A binder for this site has to cover a stretch of β-sheet where charged, polar and aromatic side chains lie side by side. Burying a ring is usually favorable, but stripping water from a charge costs energy unless a suitable partner takes its place. The target is a DUF3037 domain-containing protein from Spirosoma, and the starting design is a helical minibinder of 65 residues. All structures and effects on binding here are a prediction model's plausible guesses, not measurements.

Target sequence: MSSNYAGIQHILDDLDKNSFISQYDVLKYEHTTVKFQLRLQIKFIDQSVLFTNEYIGSTIRKYAFHWQQFDNQSIIRWDNAPHFPKLSSFPHHKHDYRQALEIVTDSVDISLVEVLTYIHNQLTNL

Starting binder sequence: MSEEEAYRRLLDALRYLVREKGVDPNDLDFYHGSYADFFEDNGLNYGEYMRAFDRAVEQVEEEER

Structure prediction before any mutation:
Amino acid sequence: MSSNYAGIQHILDDLDKNSFISQYDVLKYEHTTVKFQLRLQIKFIDQSVLFTNEYIGSTIRKYAFHWQQFDNQSIIRWDNAPHFPKLSSFPHHKHDYRQALEIVTDSVDISLVEVLTYIHNQLTNL
Amino acid sequence: MSEEEAYRRLLDALRYLVREKGVDPNDLDFYHGSYADFFEDNGLNYGEYMRAFDRAVEQVEEEER
């Protein structure tokens, strides 16, 4: 019920309500008094796939959201691994693969809901 | 690079974190994002990377049990 804590059932219920999601699998889930971890594979109606990884400890959130086509071509990855210290949003960043070369740009401390909203908008504007 | 080679390299990296840097094996998933760029640059797709990483974490957790 806190902003950094949600029961897995609440998350799954929200996924079930999304008409643009065709299926999802829970690949890993752990929830203790000190750690939340969730890994999902979500398939959309255009057959693209989102891999999610979230690890929430007492003082830090680590995430990686990787969106790709059905043939494994990457579209966008949002993550906060601290590899790009020159970005104003450090450690948060976005890998954009839609260009000829990968471009890494500023991003926000993004949530799963925000990623899904972005993808939904992309799918409806096709 | 093959998924099996990625597993072996990830296993070495995770062993180093636990054995030399004192990382709790139960927190290895914290490092999930740390190696993705390297393996992507060496021809692994993200699904292969995730499977290799998970397999390596499970192996290290078992070794340290």

The binder meets the sheet and nearby loops mainly through helices 2 and 3. Every substitution is in the binder and is made on the current lead, the best design so far.

## Design 1: positions 37 and 54

The p.Asp37Tyr/p.Asp54Glu variant is predicted to bind far less tightly than the starting design. Originally, binder Asp37 in helix 2 forms a salt bridge with target Arg77, and binder Asp54 in helix 3 pairs with target Arg39. Tyrosine replaces a charge with bulk, while glutamate keeps the charge but extends it by a methylene. Losing the Arg77 pairing seems the harsher change, but the substitutions come together and the variant cannot be placed reliably on the target.

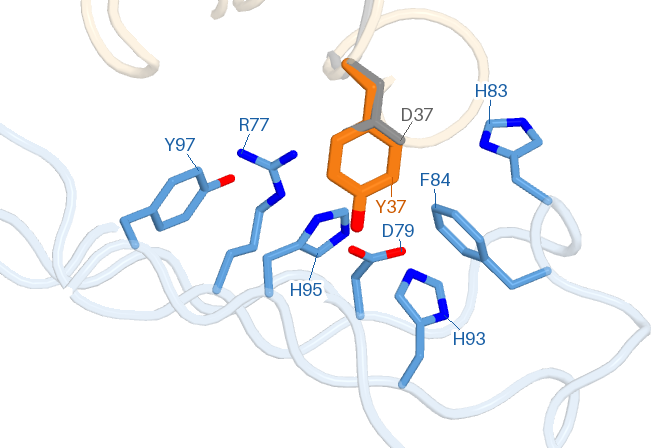
Here p.Asp37Tyr is laid onto the earlier pose, with the old side chain gray, the new one orange, and target residues including Arg77, His83 and His95 blue. In every panel, a dashed line is a polar contact in that particular model; the text follows the consensus of the predictions, so the two can differ.

## Design 2: positions 26, 27, 30 and 40

Following p.Asn26Asp/p.Asp27Glu/p.Phe30Leu/p.Glu40Asn, all in helix 2, predicted binding is reduced. Binder residue 26 keeps its backbone hydrogen bond to target Lys35, but residue 27 loses its hydrogen bond to target Tyr55. Leucine still rests against target Tyr55 and Lys62, though it misses Ile60. Binder Glu40 has a salt bridge to target Arg77 and a hydrogen bond to Tyr97, whereas the neutral asparagine finds no lasting partner. The lost polar contacts are a plausible cause.

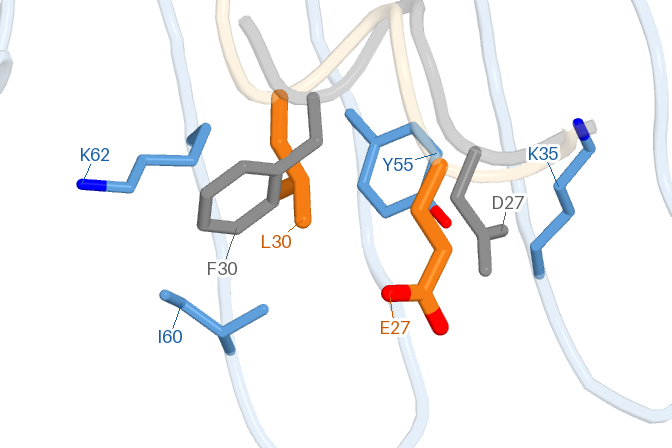
Substitutions p.Phe30Leu/p.Asp27Glu appear with target Lys35, Tyr55, Ile60 and Lys62.

## Design 3: positions 29 and 46

The p.Asp29Leu/p.Tyr46His variant is modelled to engage the target much less strongly than the current lead. Binder Asp29 in helix 2 pairs with target Lys28 and Arg39 and hydrogen-bonds to Gln37, none of which a leucine side chain can do. Binder Tyr46 in helix 3 lies against target Phe51, His66 and Arg77, where histidine would offer a smaller, more polar ring. No dependable pose emerges to show which loss matters more.

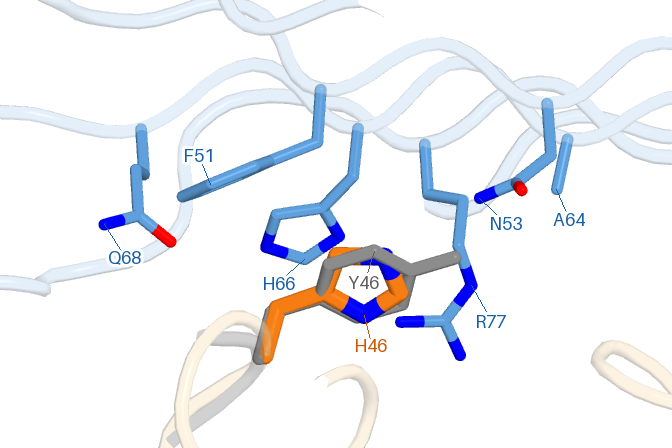
The p.Tyr46His substitution is overlaid on the earlier pose, near target Phe51, His66 and Arg77.

## Design 4: position 34

The p.Ser34Asp variant is a stronger predicted binder than the current lead. In helix 2, serine only grazes target His83. Aspartate forms a salt bridge with target Lys62 and a backbone hydrogen bond to His83, so the gain probably comes from giving a nearby positive charge a partner. This design becomes the current lead.

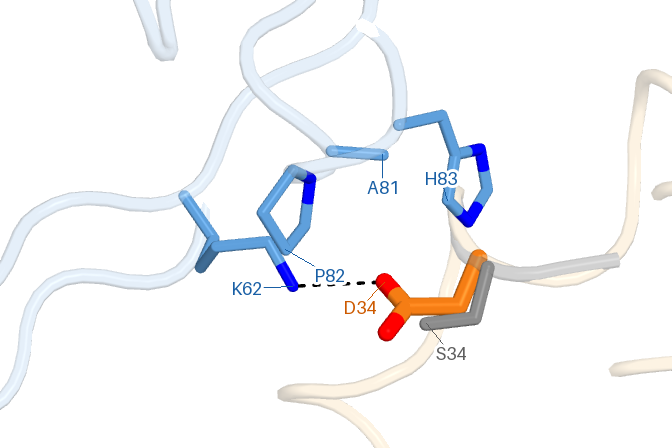
The p.Ser34Asp substitution appears with target Lys62, Ala81, Pro82 and His83.

## Design 5: position 40

Taken alone, p.Glu40Asp may well loosen binding relative to the current lead, according to the prediction. The hydrogen bond to target Tyr97 survives, but the salt bridge to Arg77 goes, and the carboxylate sits near the like charge of target Glu102. The shorter side chain apparently places the same charge less well.

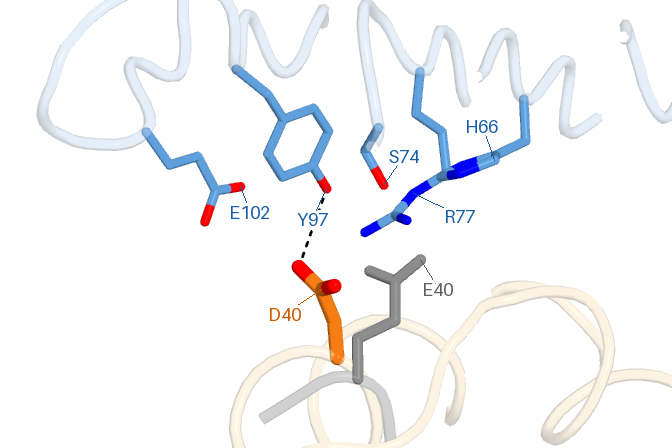
The p.Glu40Asp substitution is shown beside target Arg77, Tyr97 and Glu102.

## Design 6: positions 50 and 57

Following p.Met50Lys/p.Val57Tyr in helix 3, computed binding falls sharply. In the current lead, binder Met50 rests on target Phe51, and binder Val57 just brushes target Lys28. Lysine would bring a positive charge to a nonpolar contact near target Arg39, and tyrosine adds considerable bulk. Either could be costly, but the complex is too uncertain to tell.

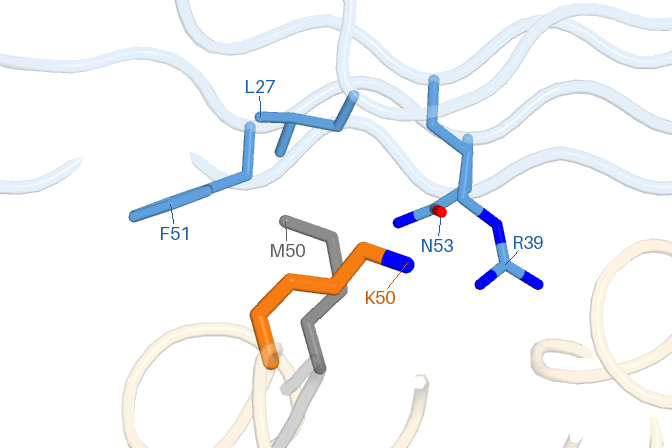
The p.Met50Lys substitution is superimposed on the earlier pose, with target Leu27, Arg39 and Phe51.

## Design 7: position 40

The p.Glu40Trp variant is expected to engage the target far less strongly than the current lead. Binder Glu40 links to target Arg77 and Tyr97, and a large, neutral indole cannot replace its salt bridge. With no trustworthy pose, lost charge pairing and crowding remain inferences.

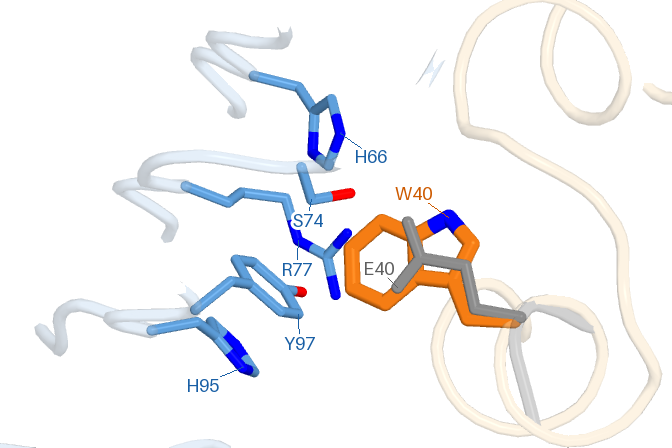
The p.Glu40Trp substitution is laid onto the earlier pose, among target His66, Arg77 and Tyr97.

## Design 8: positions 27 and 37

The p.Asp27Val/p.Asp37Ala variant is a much weaker predicted binder than the current lead. These helix 2 aspartates supply, respectively, a hydrogen bond to target Tyr55 and a salt bridge to target Arg77. Hydrocarbon side chains can make neither, and the model settles on no clear arrangement. Removing binder Asp37 again accompanies a large drop, though again alongside another substitution.

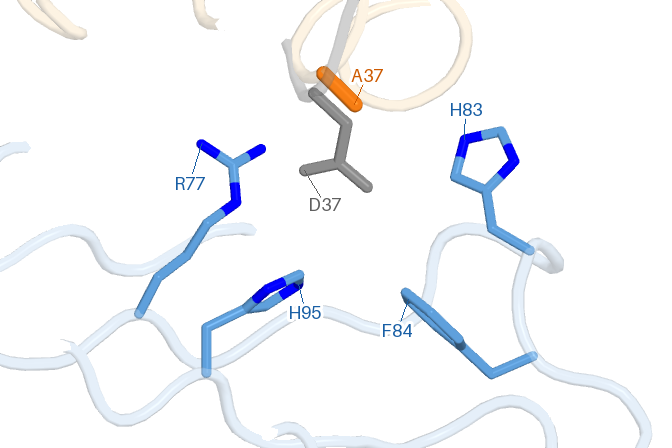
The p.Asp37Ala substitution appears with target Arg77, His83, Phe84 and His95.

## Design 9: positions 30 and 36

Taken together, p.Phe30Ala/p.Ala36Met may well tighten binding over the current lead, the model suggests. Binder Phe30 lies across target Tyr55, Ile60 and Lys62; alanine keeps the Tyr55 contact and gains a backbone hydrogen bond to Lys62. Further along helix 2, binder Ala36 hardly reaches target Arg77, whereas the long, flexible methionine lies against it. Either change could account for the gain, and both pass into the new current lead.

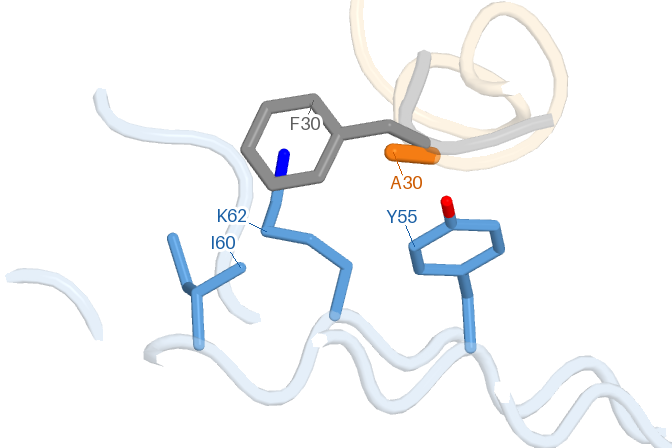
The p.Phe30Ala substitution is shown with target Tyr55, Ile60 and Lys62.

## Design 10: positions 34, 40, 45 and 46

Following p.Asp34Glu/p.Glu40Lys/p.Asn45Asp/p.Tyr46Arg, predicted binding is greatly reduced. Binder Asp34, which pairs with target Lys62, is lengthened, and binder Asn45, a loop residue touching target Asn72, becomes charged. Lysine reverses the charge facing target Arg77, and arginine replaces the ring lying on target Phe51 and His66. Repulsion from Arg77 is a reasonable suspicion, but there is no reliable structure to check it against.

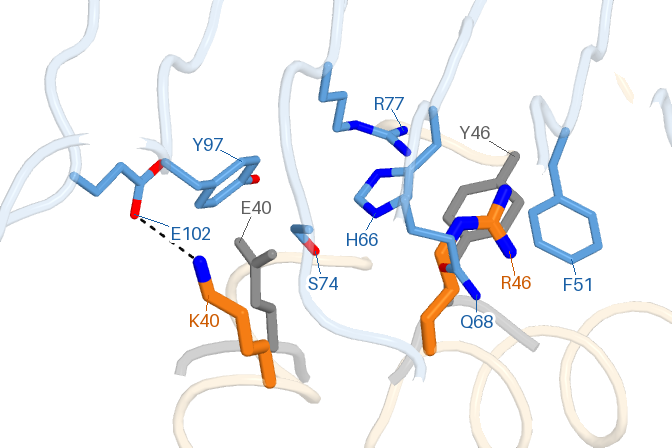
Substitutions p.Tyr46Arg/p.Glu40Lys appear with target Phe51, His66, Arg77 and Tyr97.

## Design 11: positions 32 and 41

The p.His32Tyr/p.Asp41Tyr variant is modelled to engage the target about as strongly as the current lead. In helix 2, binder Tyr32 keeps histidine's contacts with target Asn53 and Ala64 and trades Tyr63 for Arg39. Replacing binder Asp41 removes a negative charge near target Glu102, and binder Met50 gains contact with target Leu27 and Arg39. These changes look helpful, so the contacts do not explain the tie. Neither substitution is carried forward from this design.

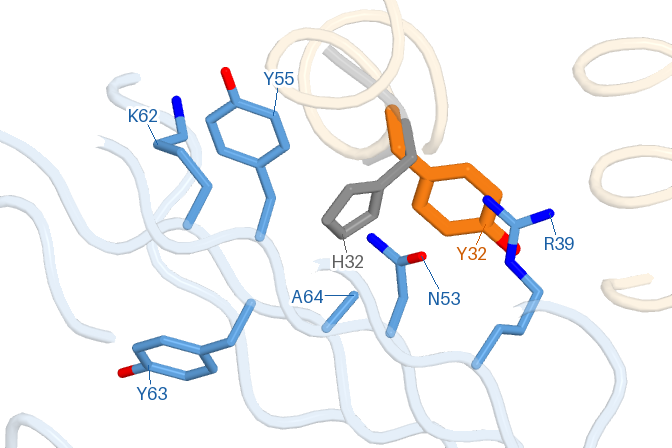
The p.His32Tyr substitution is shown among target Arg39, Asn53, Tyr63 and Ala64.

## Design 12: positions 32, 33, 40 and 46

The p.His32Ile/p.Gly33Gln/p.Glu40Asp/p.Tyr46Pro variant is a far weaker predicted binder than the current lead. Binder Ile32 retains only target Asn53, and binder Met36 leaves target Arg77. Yet glutamine adds hydrogen bonds to target Asn80 and the Tyr63 backbone, aspartate here keeps the Arg77 salt bridge, and proline still touches target Phe51 and His66. The contacts explain so large a drop poorly. Proline, which lacks both an aromatic face and a backbone NH, may fit less well or disturb helix 3.

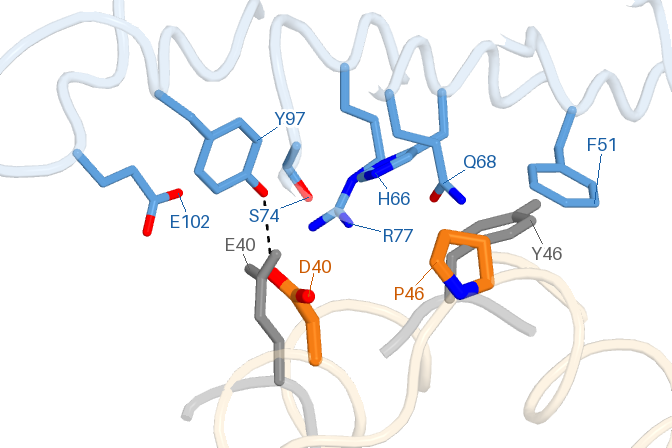
Substitutions p.Glu40Asp/p.Tyr46Pro appear with target Phe51, His66, Arg77 and Tyr97.

## Design 13: position 51

On its own, p.Arg51Glu is predicted to make binding less tight than in the current lead. Neither side chain at this helix 3 position holds a lasting contact with the target. Among several shifts elsewhere, binder Asp37 loses its salt bridge to target Arg77. The effect is presumably indirect, perhaps because the charge reversal alters how the binder's helices sit.

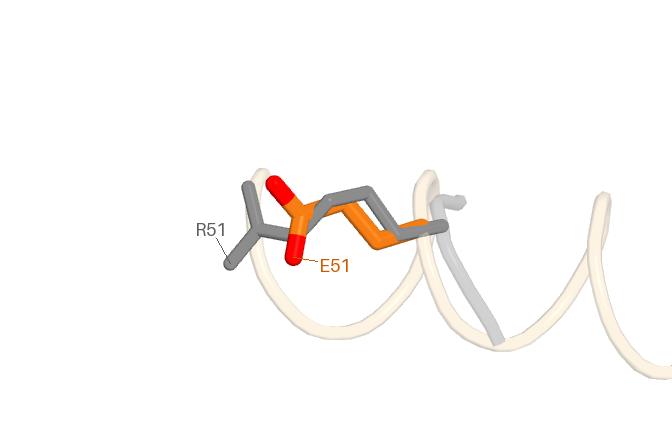
The p.Arg51Glu substitution is shown with no target residue near enough to draw.

## Design 14: position 40

Following p.Glu40Asp, now on the lead carrying Ala30 and Met36, computed binding is greatly reduced. As in design 5, aspartate holds target Tyr97 and lies near Glu102 but loses the Arg77 salt bridge. Design 12 shows that aspartate can make that bridge, so glutamate's extra length probably just makes it easier.

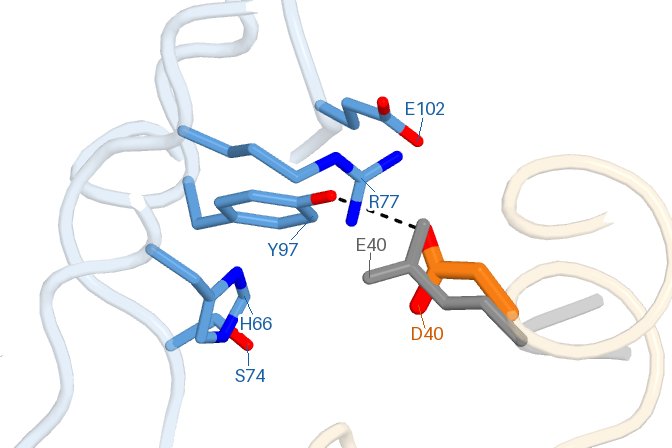
The p.Glu40Asp substitution appears with target His66, Arg77, Tyr97 and Glu102.

## Design 15: position 40

The p.Glu40Arg variant is expected to engage the target much less strongly than the current lead. Arginine turns the repulsion from target Glu102 into a salt bridge, but it loses target Tyr97 and puts a positive charge beside Arg77. Satisfying Arg77 and Tyr97 appears to be worth more than satisfying Glu102.

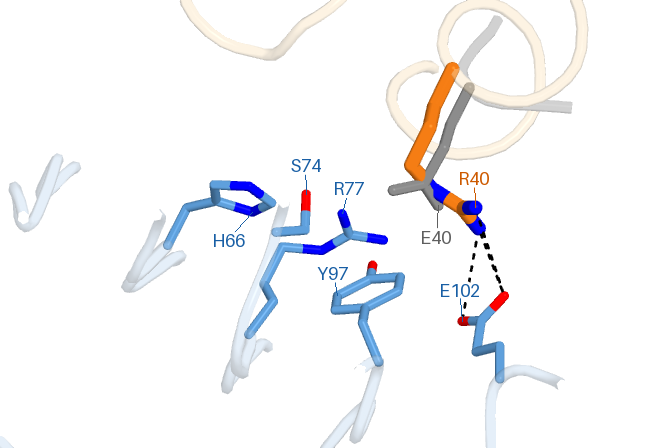
The p.Glu40Arg substitution is shown beside target Arg77, Tyr97 and Glu102.

## Design 16: positions 9, 29, 32 and 34

As a set, p.Arg9Ile/p.Asp29Glu/p.His32Tyr/p.Asp34Ser may well give tighter binding than the current lead, by the model's prediction. Binder Glu29 keeps the salt bridges to target Lys28 and Arg39 and now also nestles against Lys28, while binder Tyr32 covers target Arg39, Asn53 and Ala64. Binder Met50 gains target Leu27 and Arg39, and binder Asp54 gains a bridge to target Lys28. Binder Ser34 gives up the bridge to target Lys62, and position 9 in helix 1 stays out of the interface.

A closer fit around target Lys28 and Arg39 may outweigh that loss, though no substitution is isolated and p.His32Tyr is also part of the tie in design 11. This design becomes the current lead.

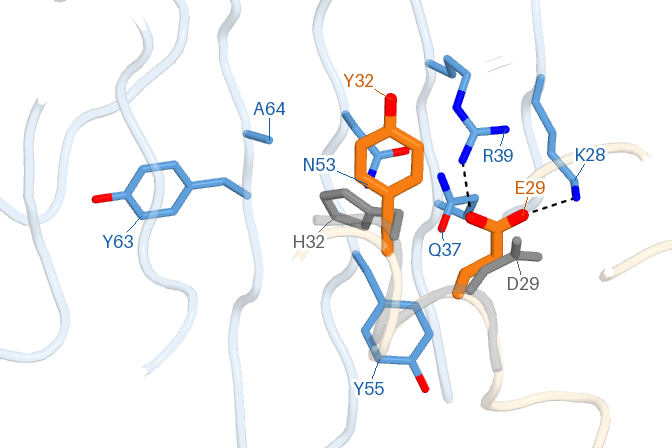
Substitutions p.Asp29Glu/p.His32Tyr appear with target Lys28, Gln37, Arg39, Asn53 and Tyr55.

## What the predictions favor

Design 16 is the best overall, with far better predicted binding than the start and a confidently modelled interface. It carries p.Arg9Ile/p.Asp29Glu/p.Phe30Ala/p.His32Tyr/p.Ala36Met.

Final binder sequence: MSEEEAYRILLDALRYLVREKGVDPNDLEAYYGSYMDFFEDNGLNYGEYMRAFDRAVEQVEEEER

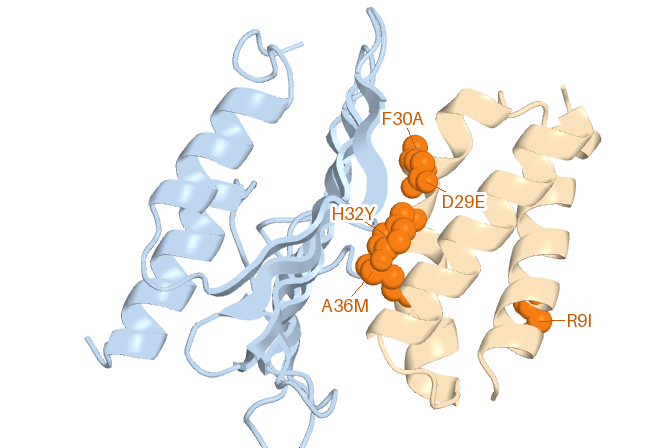
The whole final complex shows the target in pale blue, the binder in pale orange, and side chains that differ from the start as orange spheres.

The predictions favor a binder that meets the target's positive charges with well-placed carboxylates: binder positions 29 and 54 facing target Lys28 and Arg39, and positions 37 and 40 facing target Arg77. The evidence is clearest at 40, where glutamate outperforms aspartate, tryptophan and arginine in single substitutions. Aspartate at 34 helps when introduced alone, but the best design does without it.

Between the charges, the favored binder offers packing surfaces: Tyr32 over target Asn53 and Ala64, Met36 against target Arg77, and Tyr46 and Met50 on target Phe51. Alanine suffices at binder position 30, at least alongside Met36, and binder Asp27 supplies a hydrogen bond to target Tyr55. These preferences rest on grouped substitutions and are less certain.

The predictions argue against shortening binder Glu40, removing or reversing its charge, or making Arg51 acidic even though it lies outside the interface. More tentatively, they disfavor uncharged replacements for the acids at binder positions 27, 29 and 37, positive charges at 46 and 50, and histidine or proline in place of Tyr46.